Interviewer: The target is a DUF721 domain-containing protein from Bacteroidales, possibly just one domain of it: MKRFNTEGISDILGKFLREEGLEIPLLEHRALRAWPEVMGQAIARYTSDLRIRNGILYVKVSSAPLRQNLQMAHKSIADKINNHVGSHVLTDVRMV

The starting binder is a nanobody, numbered sequentially along its chain: QVQLVESGGGVVQPGRSLRLSCAASGSTFEILVMGWYRQAPGKQRELVASIDGSGSDTNYADSVKGRFTISRDNSKNTMYLQMNSLKPEDTAVYYCYAFAINGGEGEVDGNPLYWGQGTQVTVSS

The two are predicted to dock like this:
């Protein structure tokens, strides 16, 4: 008799999501929700219109000085979001 | 809260070298970018060089490319600016800066940009 456990459930759910074409949209949703948790409320206040296309997170930034600093940090931000999600969802982050 | 302390400034002759250091200390934080700005008398503060958290993504002002090298030692939370072939026009106060966040666990801070007090570099005969 197969023993039910948390690791087994996670594997089954992962396979189901892939088969239904839902894994990528779910991971992208998690990445979008990660933004305020990773970057903090001060930065989140000045950012909007978050969207992901082809593995690139686009973020509208209303403060020009903040946008410049975020652009310089784009690799580090992508890494932090991927680590927070636990998967390589993003290849890059772009500030607009 | 992050504190930045610069060192290594001084007076040197043209063509000589200086190495600036910037040590970061304080509460738990994650530094995403560090770098140097400079300001000469009567001029606007300008970006000199920046380096990302991994140490691999660097950026330089055109006026210092090929002469200055930025690096960082993440185990010491310290950034360095090696300034070679110094010219009189490099004379300025050099400010260390850091863009740092307390992501995921931290309190929301107002402005995550931190500055040192500056160190004078003077290049003259």
């Amino acid at each position: 008799m197969k023993r039910f456990n948390t690791e087994g459930i996670s594997d089954i759910l992962g396979k189901f999501l892939r088969e239904e074409g839902l894994e990528i949209p779910l991971l992208e949703h998690r990445a979008l929700r990660a933004w305020p948790e990773v970057m903090g409320q001060a930065i989140a206040r000045y950012t909007s219109d978050l969207r992901i296309r082809n593995g690139i997170l686009y973020v509208k930034v209303s403060s020009a000085p903040l946008r410049q600093n975020l652009q310089m940090a784009h690799k580090s931000i992508a890494d932090k979001i991927n680590n927070h999600v636990g998967s390589h969802v993003l290849t890059d982050v772009r500030m607009v | 809260q992050v504190q930045l302390v610069e060192s290594g400034g001084g007076v040197v002759q043209p063509g000589r070298s200086l190495r600036l250091s910037c040590a970061a200390s304080g509460s738990t934080f994650e530094i995403l970018v560090m770098g140097w700005y400079r300001q000469a008398p009567g001029k606007q503060r300008e970006l000199v060089a920046s380096i990302d958290g991994s140490g691999s993504d660097t950026n330089y002002a055109d006026s210092v490319k090929g002469r200055f090298t930025i690096s960082r030692d993440n185990s010491k939370n310290t950034m360095y600016l090696q300034m070679n072939s110094l010219k009189p026009e490099d004379t300025a106060v050099y400010y260390c800066y850091a863009f740092a966040i307390n992501g995921g666990e931290g309190e929301v801070d107002g402005n995550p940009l931190y500055w040192g007090q500056g160190t004078q570099v003077t290049v003259s005969s």

Where do they meet?

Designer: On a mostly helical face of the target. The binder's CDR1 lies against target Met72, Ala73 and Lys80, CDR2 against Lys75 and Ser76, and CDR3 reaches Ala42, Leu66, Asn69, Leu70, Ala73 and Lys80. Every structure and outcome here is a computed estimate, not a measurement.

Interviewer: Take D57T+F99Q+I101Y. Binder Asp57 rests against target Lys75, Phe99 against Leu66, Asn69, Leu70 and Ala73, and Ile101 against Lys80. Is this a predicted improvement or regression?

Designer: A regression. The design has no reliable placement, so its contacts are unknown. Putting polar glutamine on a largely hydrophobic patch is a plausible cause, though all three replacements are suspects.

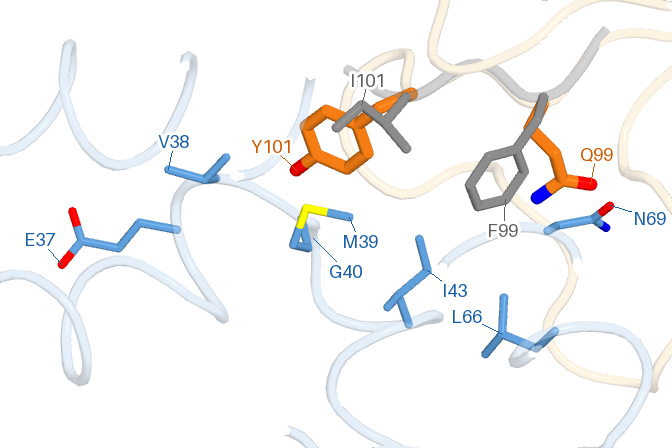
F99Q+I101Y laid onto the earlier pose near target Ile43, Leu66 and Asn69, with old side chains gray, new ones orange and target residues blue. Here and below, any dashes link polar atoms that lie close in one sampled model; the description keeps to bonds found in a majority of the models.

Interviewer: D57W+I101V+G103Y again replaces the binder residues touching target Lys75 and Lys80, plus Gly103, which has no lasting contact. With only these differences, would predicted binding stay the same?

Designer: No, it would decrease, and again the pose is uncertain. Valine shortens the reach toward Lys80, and two new aromatics may be hard to accommodate, but their effects can't be separated.

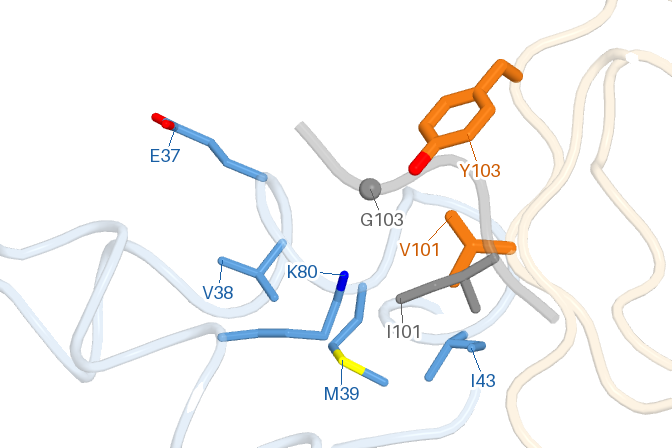
I101V+G103Y near target Val38, Met39, Ile43 and Lys80.

Interviewer: L113Y changes a CDR3 leucine that only grazes target Asn69. Does it hurt predicted binding?

Designer: No, it helps greatly, and this design becomes the parent sequence. Tyr113 lies against target Leu66 and hydrogen-bonds to its backbone. Binder Tyr97 gains a hydrogen bond to Asn69, while Phe99 leaves Ala73. Tyrosine probably suits this spot by offering both a ring for the leucine and a hydroxyl for the backbone.

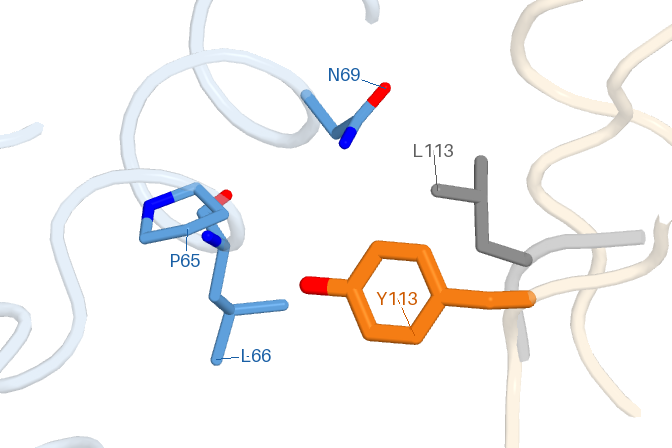
L113Y beside target Pro65, Leu66 and Asn69.

Interviewer: Now F99E+D109N+P112Y. Binder Phe99 currently covers target Ile43, Leu66, Asn69 and Leu70, Asp109 brushes Ala42, and Pro112 sits against Ile43. Does this strengthen the modelled hold?

Designer: No, it gets much weaker, with no trustworthy pose. Burying a charge among hydrophobic side chains is probably costly, and removing proline could also loosen CDR3.

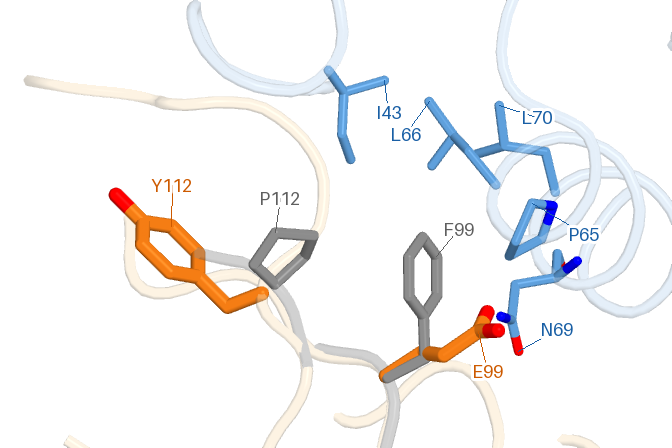
F99E+P112Y laid onto the earlier pose near target Ile43, Leu66 and Leu70.

Interviewer: In D57Q+F99S, binder Asp57 starts out salt-bridged to target Lys75, and Phe99 on that same patch. Is the prediction better or worse than for the parent sequence?

Designer: Much worse, and the binder's position is unresolved. Glutamine lacks the charge for a salt bridge, and serine is too small and polar to stand in for the ring. Either could contribute.

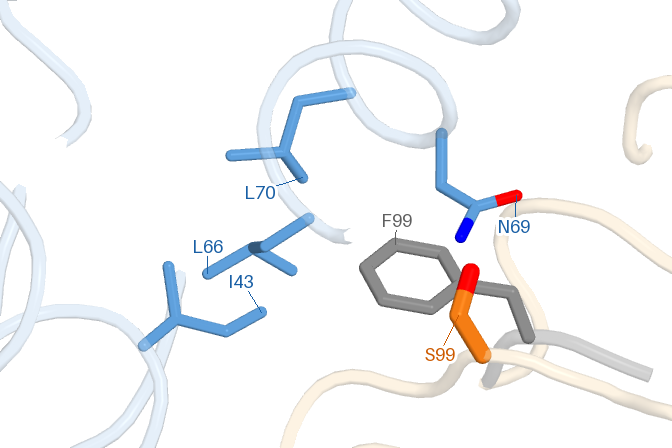
F99S beside target Ile43, Leu66, Asn69 and Leu70.

Interviewer: Consider G53D+N102P. In the parent sequence, Gly53 of CDR2 has no persistent contact, and Asn102 of CDR3 just reaches target Val38. Would computed binding remain the same?

Designer: No, it would increase, and both replacements carry forward. Asp53 hydrogen-bonds to target Ser76, and Pro102 settles against Gly40, in a target loop. A carboxylate suits a serine hydroxyl, and proline may stiffen CDR3 while fitting close to glycine. The credit can't be divided between them.

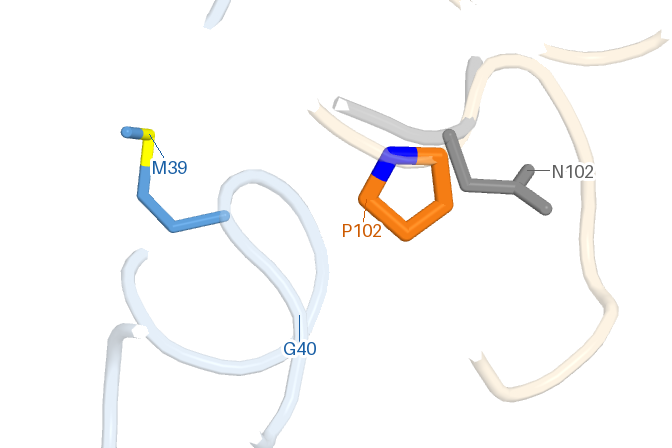
N102P beside target Met39 and Gly40.

Interviewer: E105P replaces a CDR3 glutamate with no regular partner on the target. Is it predicted to hurt?

Designer: No, predicted binding is essentially unchanged, and the parent sequence stays. Pro105 finds no partner either, which presumably explains why losing the charge matters so little.

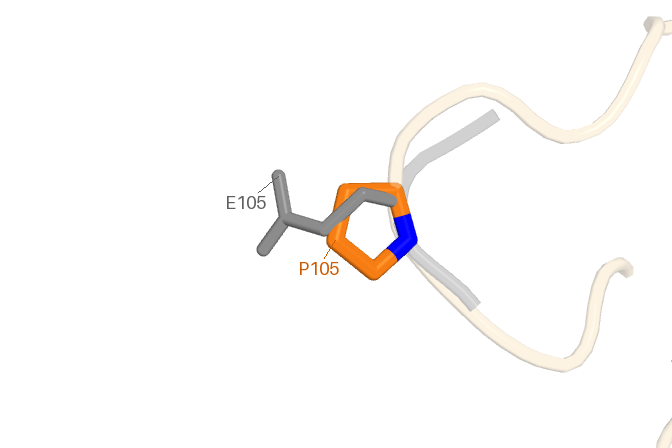
E105P, with no target residue close enough to be drawn.

Interviewer: What about D57Q+G110P+Y113G? Binder Asp57 now only skims target Met72 and His74, Gly110 skims Ala42, and Tyr113 bonds to the Leu66 backbone. Is the expected hold stronger?

Designer: No, it weakens. Gln57 stays peripheral and Gly113 loses contact. Binder Pro110 and Val108 reach target Tyr46, Asn111 meets Pro65, and Tyr97 leans on Asn69, but Ile101 leaves Lys80 and Pro102 leaves Gly40. CDR3 seems to shift, and its new contacts apparently don't make up for those losses and the missing tyrosine.

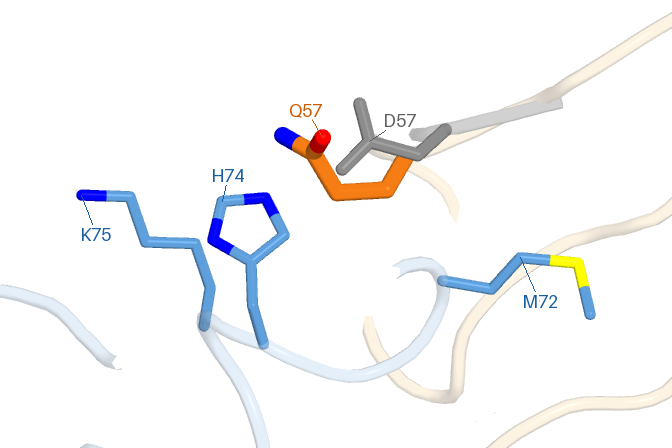
D57Q near target Met72, His74 and Lys75.

Interviewer: N59D alters a CDR2 asparagine in slight contact with target Met72. Is it a predicted improvement or regression?

Designer: Neither; it performs on par and isn't kept. Asp59 touches Met72 just as lightly, so this edge position seems to tolerate the added charge.

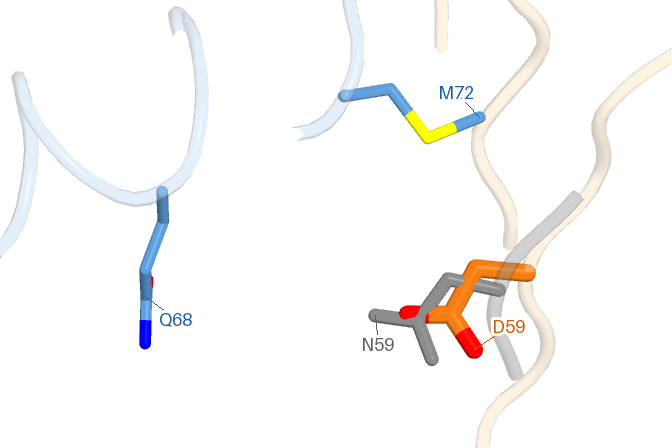
N59D near target Gln68 and Met72.

Interviewer: Next is V33T+E107K. Val33 in CDR1 presses against target Met72, while Glu107 in CDR3 brushes Gln41. Would modelled binding be unchanged?

Designer: No, it would fall sharply. Thr33 only grazes Asn69, Met72 and Ala73, and Lys107 has no lasting contact, although binder Tyr113 gains contact and a hydrogen bond with Asn69. Threonine swaps one of valine's methyls for a hydroxyl, probably a poorer neighbour for methionine, but the charge reversal may matter too.

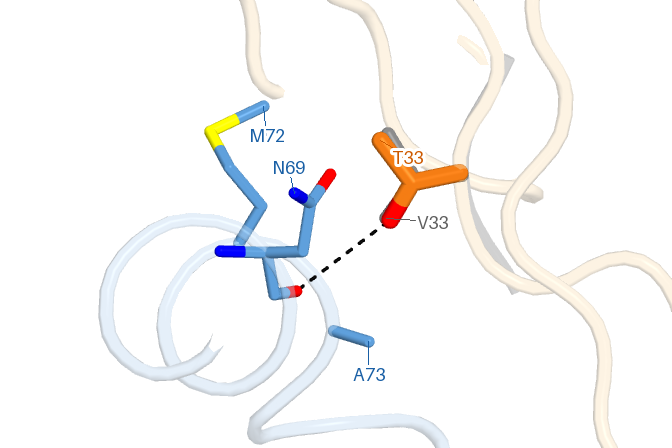
V33T beside target Asn69, Met72 and Ala73.

Interviewer: V33T+Y97M pairs that replacement over target Met72 with one at binder Tyr97, which hydrogen-bonds to Asn69. Does it hurt binding in the prediction?

Designer: Yes, badly. This time Thr33 sits firmly against Met72 and Ala73, so lost contact at that position can't explain both results, though added polarity might. Met97 lacks the hydroxyl and scarcely reaches Asn69. Binder Tyr113 bonds to Asn69 instead, and Glu30 no longer rests against target Lys80. Neither design isolates V33T.

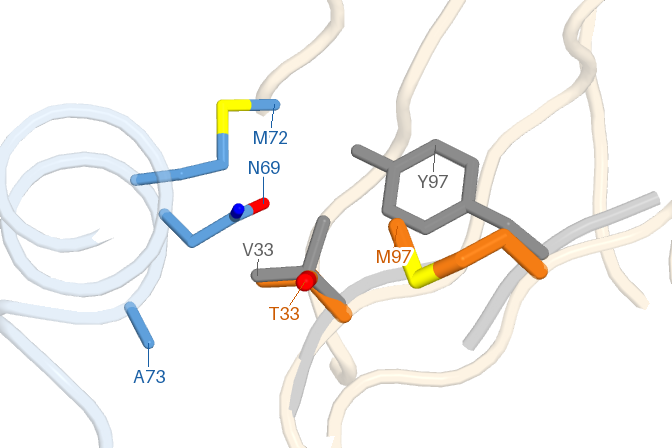
V33T+Y97M beside target Asn69, Met72 and Ala73.

Interviewer: Then I51W+F99N+Y113L. Binder Ile51 lightly touches target Met72, Phe99 covers the patch around Leu66, and Tyr113 bonds to that leucine's backbone. Does the computed hold tighten?

Designer: No, it becomes far weaker, and no dependable pose emerges. The design undoes the helpful tyrosine and makes position 99 polar, likely stripping both rings from around Leu66. A bulky tryptophan could also disturb CDR2.

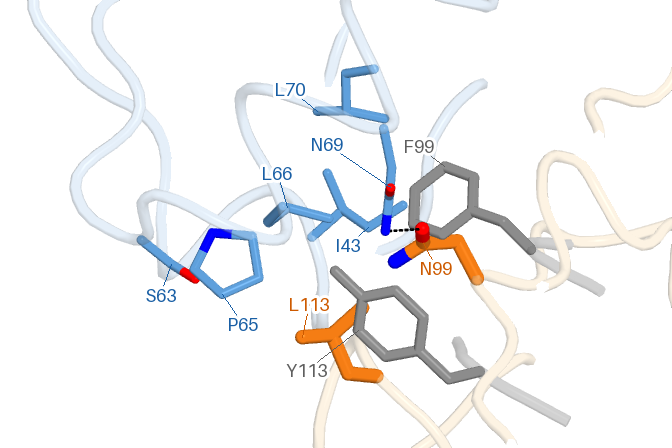
F99N+Y113L near target Ile43, Leu66, Asn69 and Leu70.

Interviewer: In T58F+G110E+N111S, binder Thr58 only brushes target Met72, Gly110 brushes Ala42, and Asn111 has no consistent contact. Is this a predicted step up or down?

Designer: A step up, giving a new parent sequence with all three replacements. Phe58 remains marginal at Met72, while Glu110 and Ser111 only graze Ala42. These contacts don't explain the gain; a change in the preferred shape of the loops is one possibility.

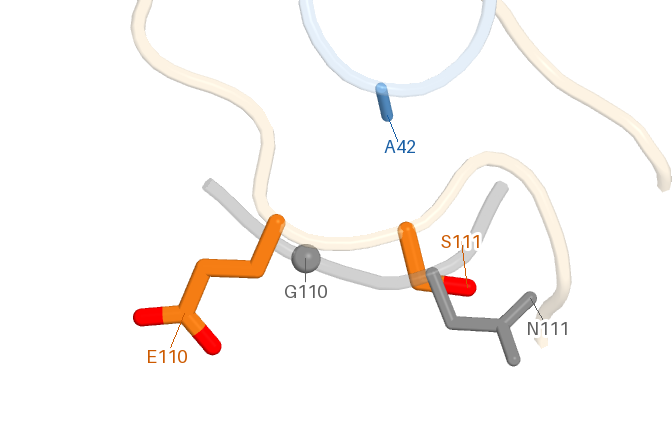
G110E+N111S near target Ala42.

Interviewer: Take F99W+I101F+P112R. Binder Phe99 covers its usual patch, Ile101 now lies against target Val38, Met39 and Lys80, and Pro112 against Ile43. Would predicted binding hold level?

Designer: No, it would drop a long way. Trp99 and Phe101 keep the same partners, but Arg112 loses Ile43. Binder Glu30 slips from Lys80, Pro102 leaves Gly40, and Tyr113 trades its Leu66 backbone bond for one to Asn69. The larger rings may displace their neighbours, or CDR3 may need its proline.

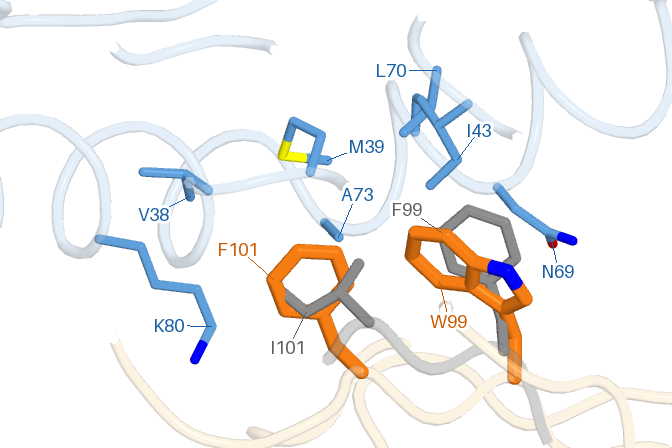
F99W+I101F among target Val38, Met39, Ile43, Leu70 and Lys80.

Interviewer: Now I51V+Y97S+D109W. Binder Ile51 skims target Met72, and Tyr97 both touches and bonds to Asn69. Asp109 now nestles against Gly40 and Ala42, hydrogen-bonding to the backbone of Gln41 and Ala42. Is this expected to hurt?

Designer: Yes, predicted binding suffers. Val51 still skims Met72, but Ser97 falls short of the target and Trp109 merely grazes Ala42. Aspartate is well suited to accepting bonds from backbone amides near the start of a helix, which tryptophan's side chain can't do. Losing both polar anchors is the likely cost.

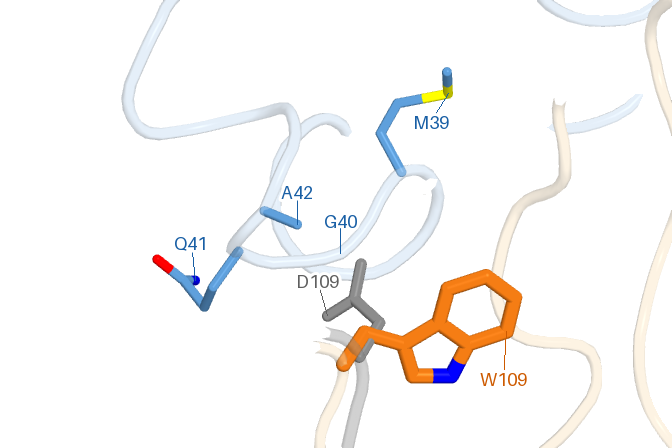
D109W beside target Gly40, Gln41 and Ala42.

Interviewer: With L32K+S111Y, Leu32 in CDR1 starts against target Ala73 and Lys80, and Ser111 lightly touches Ala42. Does the modelled hold strengthen?

Designer: No, it weakens greatly. Lys32 keeps Ala73 and bonds to Ser76, while Tyr111 stays marginal. Binder Ile101 gains Ile77, the Pro102 backbone bonds to Lys80, and Tyr113 bonds to Asn69. However, Glu30 loses its contact and salt bridge with Lys80, and Phe99 loses Ile43. A positive charge next to Lys80 may disrupt that pairing, though Tyr111 could share the blame.

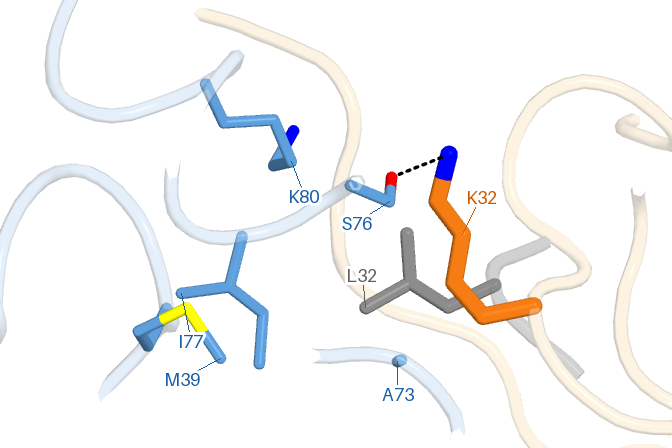
L32K among target Ala73, Ser76, Ile77 and Lys80.

Interviewer: E105P comes up on the current parent sequence, where binder Glu105 still has no stable contact. Is it a predicted improvement or regression here?

Designer: Neither; it is again on par and isn't kept. Pro105 also stays clear of the target, suggesting this position contributes little to the interface.

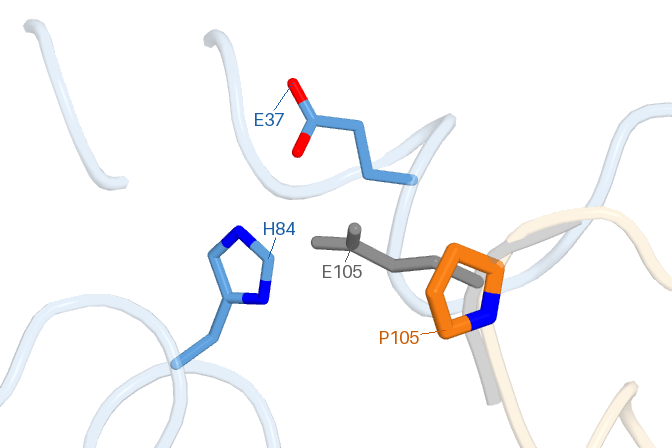
E105P with target Glu37 and His84.

Interviewer: Which design comes out best overall?

Designer: The one carrying G53D+T58F+N102P+G110E+N111S+L113Y, predicted to bind far better than the start, with a confidently modelled interface: QVQLVESGGGVVQPGRSLRLSCAASGSTFEILVMGWYRQAPGKQRELVASIDDSGSDFNYADSVKGRFTISRDNSKNTMYLQMNSLKPEDTAVYYCYAFAIPGGEGEVDESPYYWGQGTQVTVSS

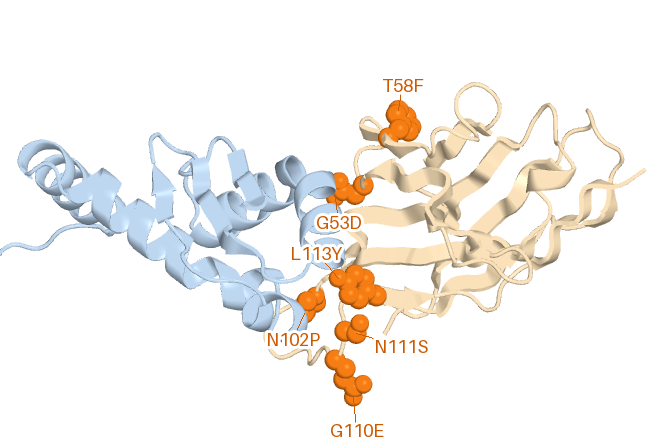
The final complex, with the target pale blue, the binder pale orange and side chains that differ from the start as orange spheres.

Interviewer: So what does this target want from a binder?

Designer: The predictions favor a hydrophobic centre with well-placed polar anchors. The clearest evidence is for binder Tyr113, bonding to the backbone of target Leu66. The rest is inferred from contacts and combined replacements. At the centre, they favor phenylalanine at 99 over target Ile43, Leu66, Asn69 and Leu70, supported by aliphatic Leu32, Val33 and Ile101, with Pro102 against Gly40 and Pro112 against Ile43. Around it, they favor tyrosine at 97 for Asn69 and acidic side chains at 30 for Lys80, at 53 for Ser76, and at 109 for the Gln41 and Ala42 backbone. Binder positions 59 and 105 tolerate the replacements tried.

They argue against polar residues at 99 or 33, a positive charge at 32, enlarging 99 and 101 while removing Pro112, and giving up either tyrosine. New contacts alone are a poor guide, since several designs gain hydrogen bonds while losing established contacts and are predicted to bind worse.